The target was a CSD domain-containing protein from Pseudomonadota.

Target sequence: MTTGTVRYVVPDGGWGFISRDDKQPKVFLHISEVQAAGFDEIVKGQRWAFTLKAGQDGRMSATDLEVIA

Starting minibinder sequence: GRTYTVLKDKEDGSFIIVDENNNLQMFKDKGLSAYFDEKIGRLVELSRKEFRKKLKELLGDKYDDFLSFLRSDKERVTLTVAN

Folding the sequences together gives this model.
Amino acid sequence: MTTGTVRYVVPDGGWGFISRDDKQPKVFLHISEVQAAGFDEIVKGQRWAFTLKAGQDGRMSATDLEVIA
Amino acid sequence: GRTYTVLKDKEDGSFIIVDENNNLQMFKDKGLSAYFDEKIGRLVELSRKEFRKKLKELLGDKYDDFLSFLRSDKERVTLTVAN
């Protein structure tokens, strides 16, 4: 379980990046993961707990999101 | 012309550059500098020198504006690059 804060959201809101609390490089966050957690949109400053997943394009991404304070 | 959006994290100085379709083009974070190579569909890590060269190629006549943006207190800029 990894935790972090959303720092980037692209203009159309379709994806963003989470800054990790453990100071490792940011991870990719797709809006579908936020919607699966029950929220409509990615919001800068929101805090999440998540699982890391490696993508075929070389990006680490967040999945299994759970809201935290 | 080509239009890019640059997003900057003011706390750590990292940034990403996306195209007008919001596809990732380049990013820098925690010492990692990368370019998305569309021909192979993958991020490619670049040395500091290679990354600077790719930035200049991508941003063209707006490279100086990009540098000014990075030094500013703004978190977002849109740059339209001339052909």

Every structure here, and every gain, loss or lack of change in binding, was computed rather than measured.

## Round 1

The starting design, the first incumbent, received Ser14Asn and Leu24Tyr. Binder Ser14, on strand 2, had hydrogen-bonded to target Tyr8 and Lys26, while loop residue Leu24 had rested against target Trp15.

The mutant's predicted target binding was greatly diminished. It had no reliable placement on the target, so new contacts could not be read. Either larger side chain may have crowded its site.

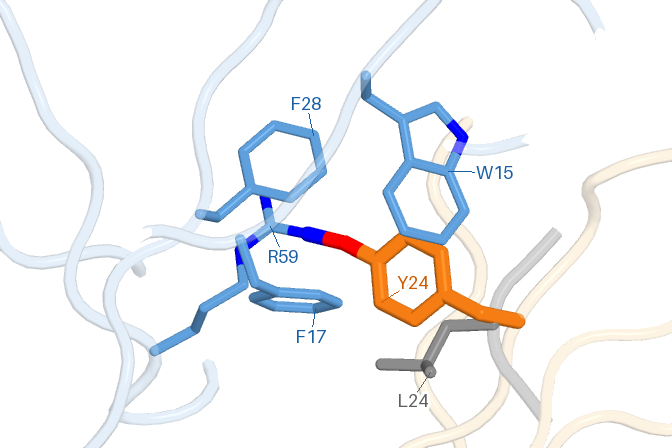
Leu24Tyr, with the old side chain in gray, the new one in orange, and target Trp15, Phe17, Phe28 and Arg59 in blue. In every panel, a dashed line is a polar contact in that particular model; a bond that most other predictions lack is treated as absent in the text.

## Round 2

Asp9Glu and Asp29Ala changed binder strands 1 and 3. Asp9 had touched target Tyr8 and formed salt bridges with target Arg7 and Lys26. Asp29 had engaged that lysine's charge and backbone, along with target Pro25.

Predicted affinity after these edits was sharply reduced, and the binding mode became uncertain. Alanine removed a charge and glutamate moved one outward, perhaps spoiling the pairing around target Lys26.

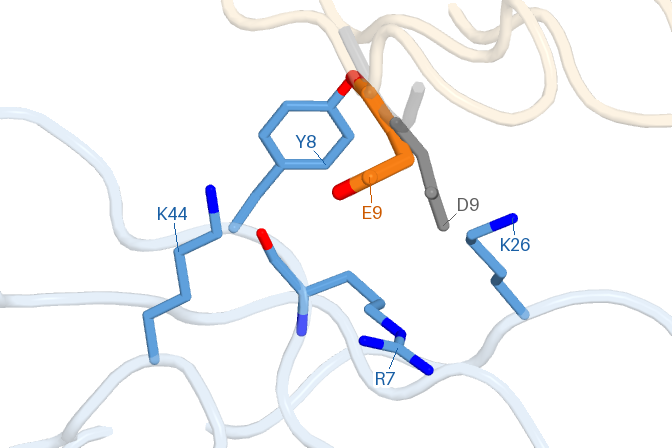
Asp9Glu beside target Arg7, Tyr8, Lys26 and Lys44.

## Round 3

Leu7Phe, Asp9Trp and Glu11Gln came together. Binder Leu7 had leaned on target Tyr8, and the acidic residues had paired with target Arg7.

These edits were expected to lower affinity severely. No dependable complex emerged, plausibly because bulky rings crowded strand 1 while the arginine lost its negative partners.

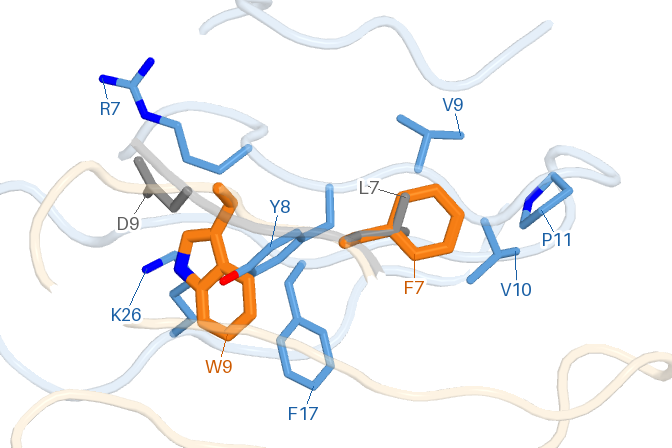
Asp9Trp and Leu7Phe, overlaid on the earlier design's pose, near target Arg7, Tyr8, Val10 and Lys26.

## Round 4

Leu7Gly and Asp9Ser shrank the binder side chains that had met target Arg7, Tyr8 and Lys26.

Modelled target binding was much diminished, with no convincing docked arrangement. Glycine offered no side chain for packing and may have loosened the strand, while serine could not supply a salt bridge.

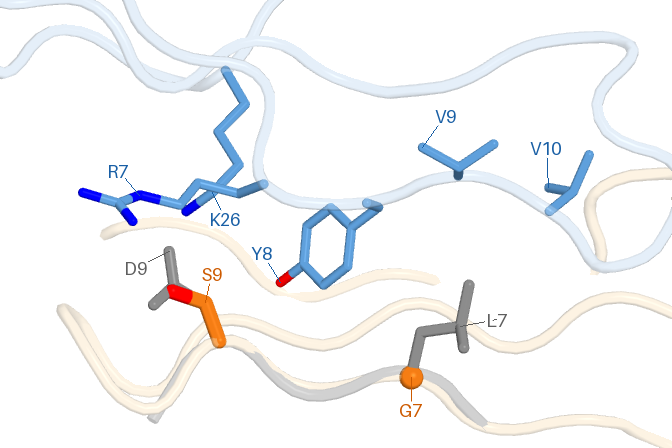
Asp9Ser and Leu7Gly, overlaid on the earlier design's pose, near target Arg7, Tyr8 and Lys26.

## Round 5

The edits were Leu7Gln, Phe15Ser and Lys30Arg. The binder's Leu7 side chain and Phe15 backbone had contacted target Tyr8. Its Lys30 had lain against target Lys23 and Pro25, near the like charge of target Lys26.

Computed affinity afterward was reduced. Gln7 and Ser15 kept the Tyr8 contacts, and Gln7 added a hydrogen bond to the target's Val9 backbone. Arg30 hydrogen-bonded to target Ser19 but left Pro25 and sat near the positive Lys23 and Lys26. Repulsion and lost hydrophobic bulk may have outweighed the new bonds.

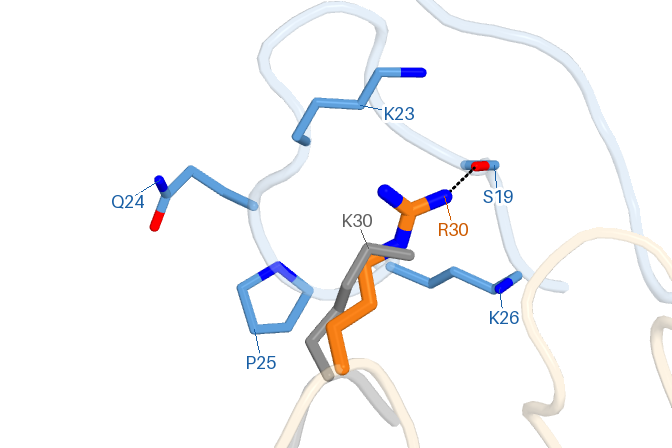
Lys30Arg among target Ser19, Lys23, Pro25 and Lys26.

## Round 6

Phe15Leu, Asp29Val and Phe36Trp altered binder residues that had, respectively, bonded through the backbone to target Tyr8, paired with target Lys26 and grazed target Asp57.

The combination was expected to lower affinity substantially, and its position on the target was unresolved. As in round 2, removing Asp29's charge was a plausible but unisolated cause.

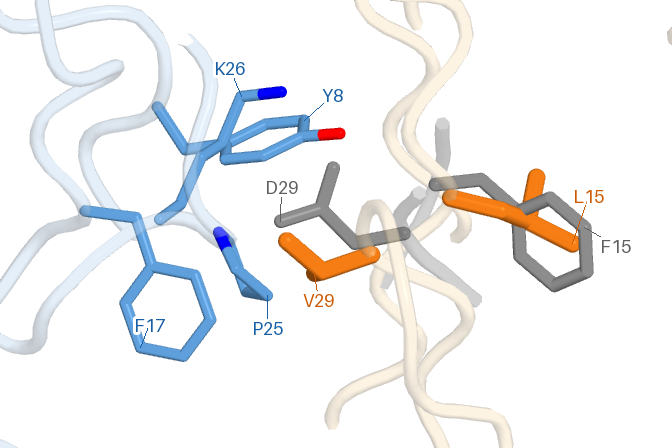
Asp29Val and Phe15Leu, overlaid on the earlier design's pose, with target Tyr8, Phe17, Pro25 and Lys26.

## Round 7

Thr5Ile was paired with Lys30Tyr. Binder Thr5 had touched target Pro11, and binder Lys30 had touched target Lys23 and Pro25.

This mutant showed diminished target binding in the prediction. Ile5 still met Pro11, while Tyr30 kept only Lys23. Removing the positive charge near target Lys26 did not suffice, perhaps because tyrosine, like arginine earlier, fitted the Pro25 surface less well.

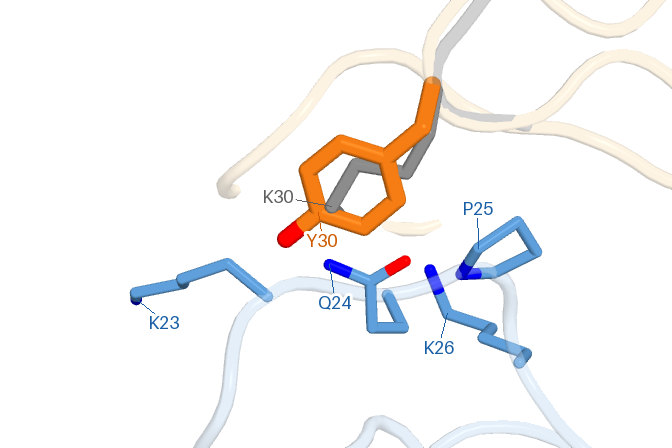
Lys30Tyr beside target Lys23, Gln24, Pro25 and Lys26.

## Round 8

Next came Asp9Tyr, Phe15Thr and Glu75Arg. Binder Asp9 had paired with target Arg7 and Lys26, Phe15's backbone with target Tyr8, and Glu75 with target Lys44.

Affinity after these edits was predicted to fall steeply, and no trustworthy pose was found. Losing acids while adding an arginine probably suited this basic surface poorly.

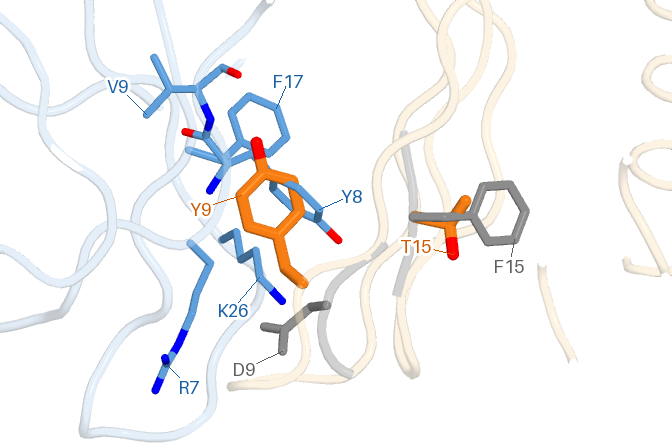
Asp9Tyr and Phe15Thr, overlaid on the earlier design's pose, with target Arg7, Tyr8, Phe17 and Lys26.

## Round 9

Ser68Ala changed a helix 2 residue with no lasting target contact, and Arg76Glu changed a strand 6 residue that had rested on target Pro11.

The pair was expected to leave affinity roughly intact, and the incumbent stayed. Glu76 only skimmed Pro11, and binder Arg42 lost its hydrogen bond to the target's Gln56 backbone, while binder Asp9 gained a backbone bond to target Tyr8. The lost contacts appeared dispensable, or were compensated.

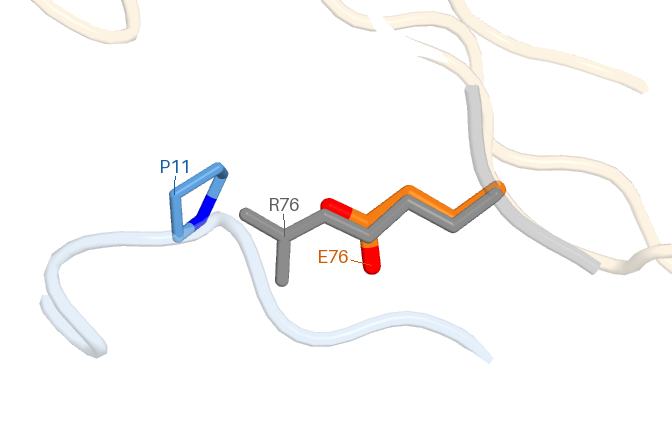
Arg76Glu next to target Pro11.

## Round 10

Ser14Tyr and Phe15Ile were combined with Leu43Asn. Binder Ser14 and Phe15 had made backbone hydrogen bonds to target Tyr8. Binder Leu43 had paired backbones with target Asp57 and touched target Arg59.

Predicted target binding was heavily diminished, without a credible bound structure. Together with round 1, this suggested little room at position 14, although the other edits could have contributed.

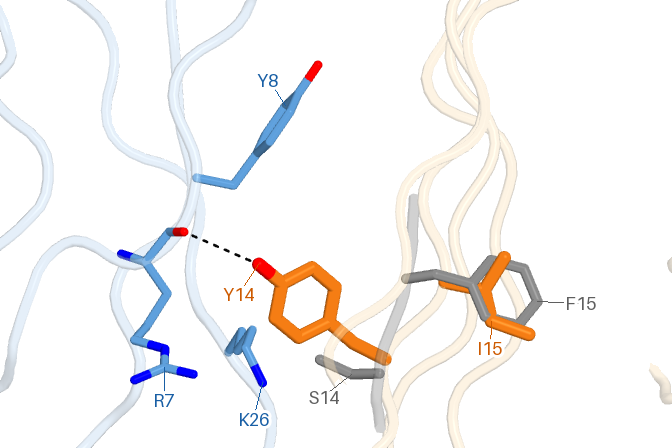
Ser14Tyr and Phe15Ile near target Arg7, Tyr8 and Lys26.

## Round 11

Ile16Val trimmed a strand 2 residue that had sat against target Tyr8, Trp15 and Phe17. Ala34Tyr enlarged a strand 4 residue with no consistent target contact.

Computed affinity after these edits improved, and both were carried into a new incumbent. Val16 kept Tyr8 and Phe17 but released Trp15. Binder Phe27 now reached target Phe17, and binder Asp29 left target Pro25. The smaller valine may have let the aromatic surfaces settle together, or Tyr34, still without a regular target partner, may have helped through the fold.

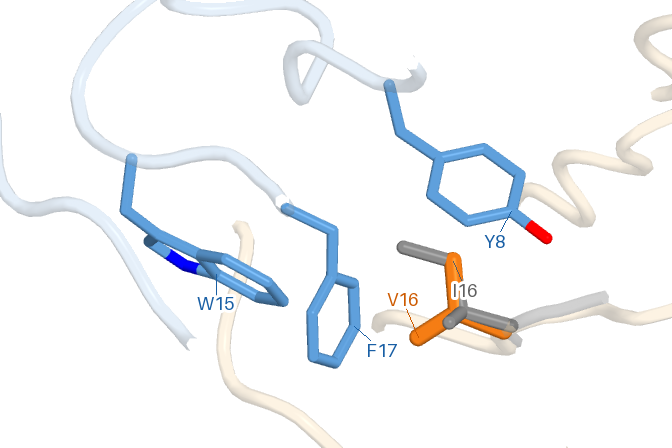
Ile16Val against target Tyr8, Trp15 and Phe17.

## Round 12

The incumbent received Lys8Phe, Asp9Tyr and Ser14Glu. Binder Lys8 had only brushed target Tyr8, Asp9 had formed salt bridges with target Arg7 and Lys26, and Ser14 had hydrogen-bonded to target Tyr8 and Lys26.

These edits were expected to lower affinity greatly. Phe8 remained peripheral, and Tyr9 hydrogen-bonded to Arg7 without pairing charges. Glu14 formed a salt bridge with Lys26 but lost the side-chain bond to Tyr8, and binder Phe15's backbone bond to that tyrosine also went. Short polar residues probably fitted this stretch better.

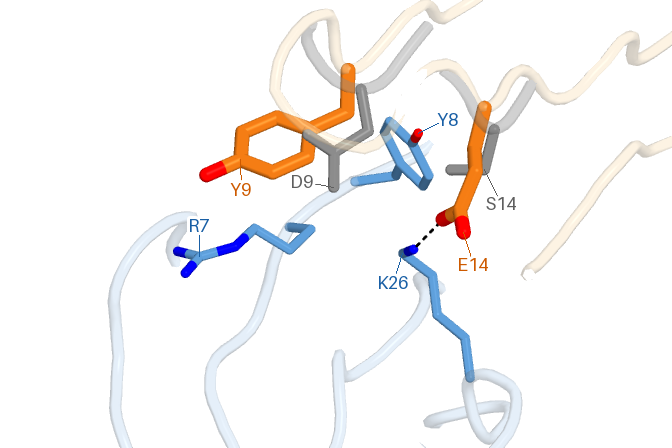
Asp9Tyr and Ser14Glu beside target Arg7, Tyr8 and Lys26.

## Round 13

Asn22Phe came with Arg42Thr. Binder loop residue Asn22 had touched target Val10 and hydrogen-bonded to target Asp12 and, through the backbone, Trp15. Binder Arg42 had bonded to the target's Gln56 backbone.

The mutant's modelled binding was diminished. Phe22 added packing against target Pro11 but lost the hydrogen bond to target Asp12, while Thr42 bonded to the target's Asp57 backbone instead. The extra nonpolar contact may not have repaid the loss of asparagine's bond.

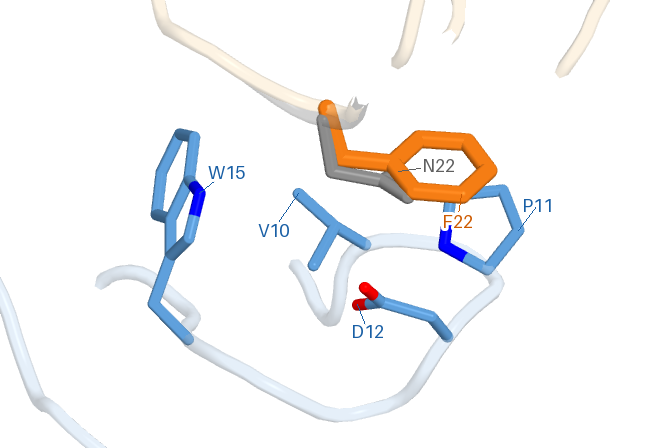
Asn22Phe among target Val10, Pro11, Asp12 and Trp15.

## Round 14

The edits were Leu7Met, Lys8Gln and Glu75Asn. Binder Leu7 had pressed on target Tyr8, Lys8 had grazed it, and Glu75 had formed a salt bridge with target Lys44.

Predicted affinity afterward improved, and this variant became the incumbent. Met7 spanned target Tyr8 and Val10, and binder Asn22 reached target Pro11. Gln8 and Asn75 made only glancing contact, while binder Asp9 lost its salt bridge to target Lys26 and binder Phe15 its bond to Tyr8. Flexible methionine may have covered the nonpolar patch better, but its effect was not isolated.

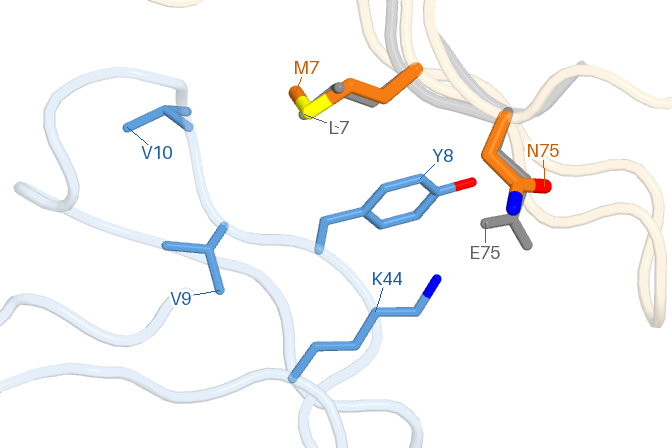
Leu7Met and Glu75Asn with target Tyr8, Val9, Val10 and Lys44.

## Round 15

Ile40Ala shortened a binder loop residue lacking stable target contact. Asn75Glu restored the acid where asparagine had hardly reached target Lys44.

The pair was expected to lower affinity. Glu75 regained its salt bridge, as did binder Asp9 with target Lys26, but binder Phe27 lost target Phe28 and binder Arg42 lost target Gln56. Aromatic packing may have mattered more than the restored charge pairs, or Ile40 may have supported the fold.

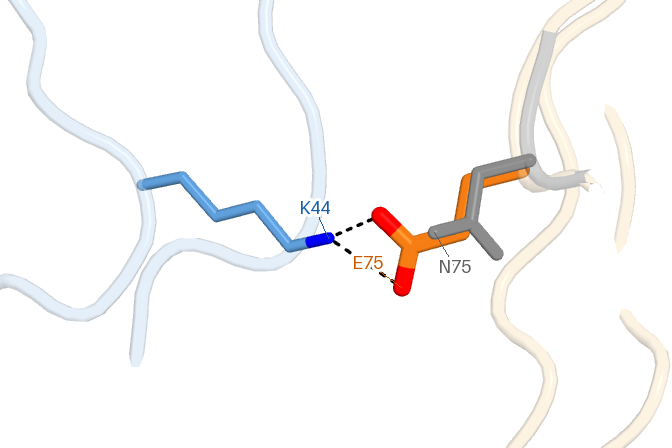
Asn75Glu beside target Lys44.

## Round 16

Leu43Met and Arg76His changed binder residues that had, respectively, paired backbones with target Asp57 and leaned on target Pro11.

Computed target binding was greatly diminished. Met43 kept the backbone bond, but His76 and binder Asn22 left Pro11, and binder Leu24 and Phe27 left target Phe28. Since weakening position 76's contact had been tolerated in round 9, the wider loss of packing seemed the likelier cause.

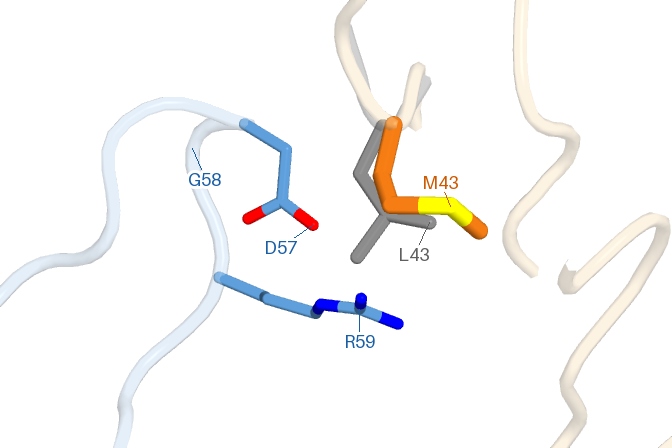
Leu43Met alongside target Asp57, Gly58 and Arg59.

## Round 17

Lys39Asp, Glu45Lys and Lys49Asp reversed charges in a binder loop, strand 5 and helix 1. None of these sites had held a persistent target contact.

Predicted affinity after the edits was essentially unchanged, and the incumbent was kept. The new residues also stayed off the target, which probably explained the tolerance.

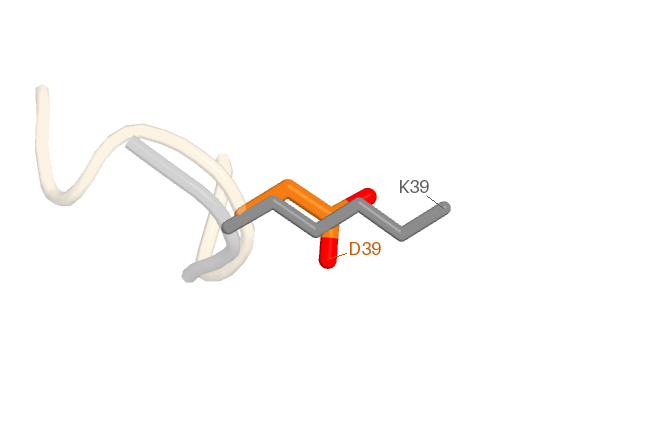
Lys39Asp, with no target residue near enough to be drawn.

## Round 18

Phe15Lys, Arg42Tyr and Leu43Asn were combined. Binder Phe15 had skimmed target Tyr8, while Arg42 and Leu43 had hydrogen-bonded to the target backbone at Gln56 and Asp57.

These edits were expected to lower affinity. Lys15 remained marginal, Tyr42 lay against Asp57, and Asn43 scarcely reached the target. The hydrogen bonds disappeared, as did binder Met7's contact with target Val10 and the packing of binder Leu24 and Phe27 on target Phe28. Loosening strand 5 may have shifted the wider interface.

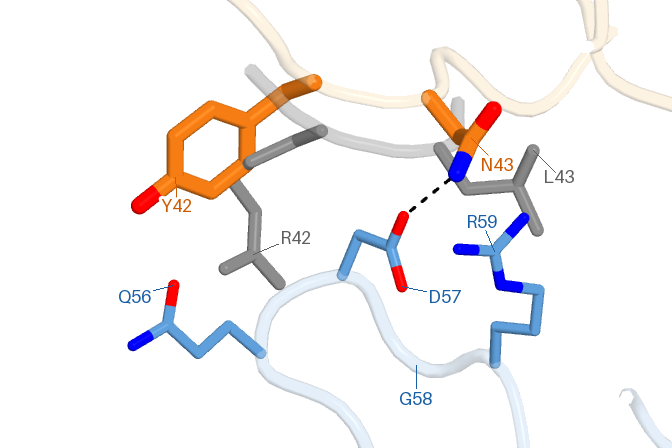
Arg42Tyr and Leu43Asn near target Gln56, Asp57, Gly58 and Arg59.

## Round 19

The edits were Gln8Arg, Glu11Arg and Asp12Thr. Binder Gln8 had brushed target Tyr8, while binder Glu11 and Asp12 had formed salt bridges with target Arg7 and Lys26, respectively.

The mutant's predicted binding was severely diminished, and it could not be placed with confidence. Making this acidic stretch more positive likely set it against the target's basic residues.

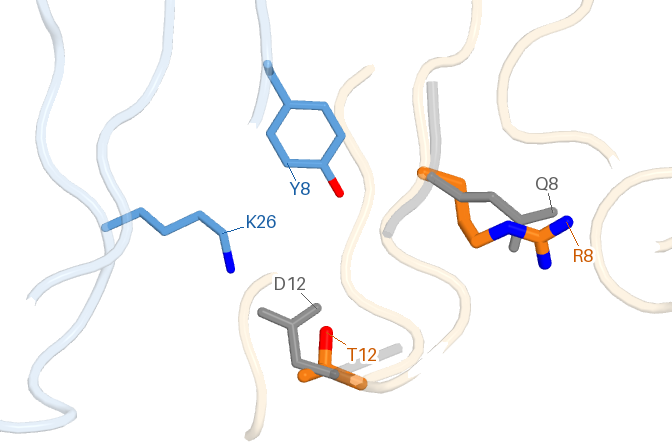
Asp12Thr and Gln8Arg, overlaid on the earlier design's pose, with target Tyr8 and Lys26.

## What the predictions favored

The best design came from round 14 and carried Leu7Met, Lys8Gln, Ile16Val, Ala34Tyr and Glu75Asn. It was predicted to bind far better than the start, with a confidently modelled interface.

Its sequence: GRTYTVMQDKEDGSFVIVDENNNLQMFKDKGLSYYFDEKIGRLVELSRKEFRKKLKELLGDKYDDFLSFLRSDKNRVTLTVAN

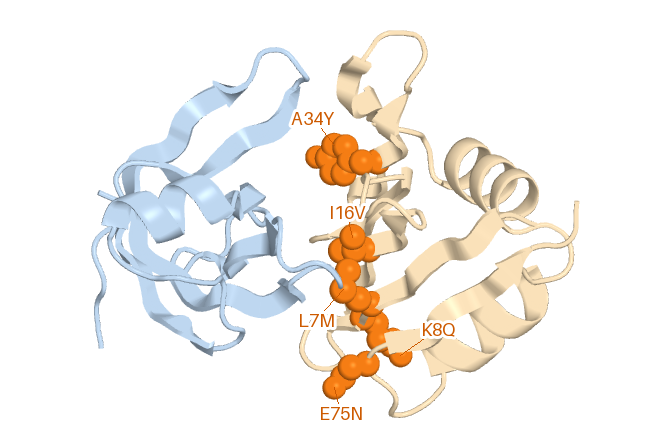
The whole final complex, with the target pale blue, the binder pale orange and side chains that differ from the start as orange spheres.

The predictions favored acids at binder positions 9, 11, 12 and 29, facing target Arg7 and Lys26, with aspartate at 9. They also favored a small Ser14 hydrogen-bonding to target Tyr8 and Lys26, and a polar Asn22 reaching target Asp12.

Beside these, the preferred binder laid nonpolar Met7, Val16, Val18, Leu24 and Phe27 across target Tyr8, Val10, Trp15, Phe17 and Phe28. Binder Arg42 and Leu43 held the target backbone at Gln56 and Asp57, and binder Lys30 lay along target Lys23 and Pro25.

Because edits always came in groups, these preferences remained inferences. The changes to avoid were removing the acids facing target Arg7 and Lys26, enlarging binder position 14, and giving up packing on target Phe28, even when a salt bridge was gained elsewhere.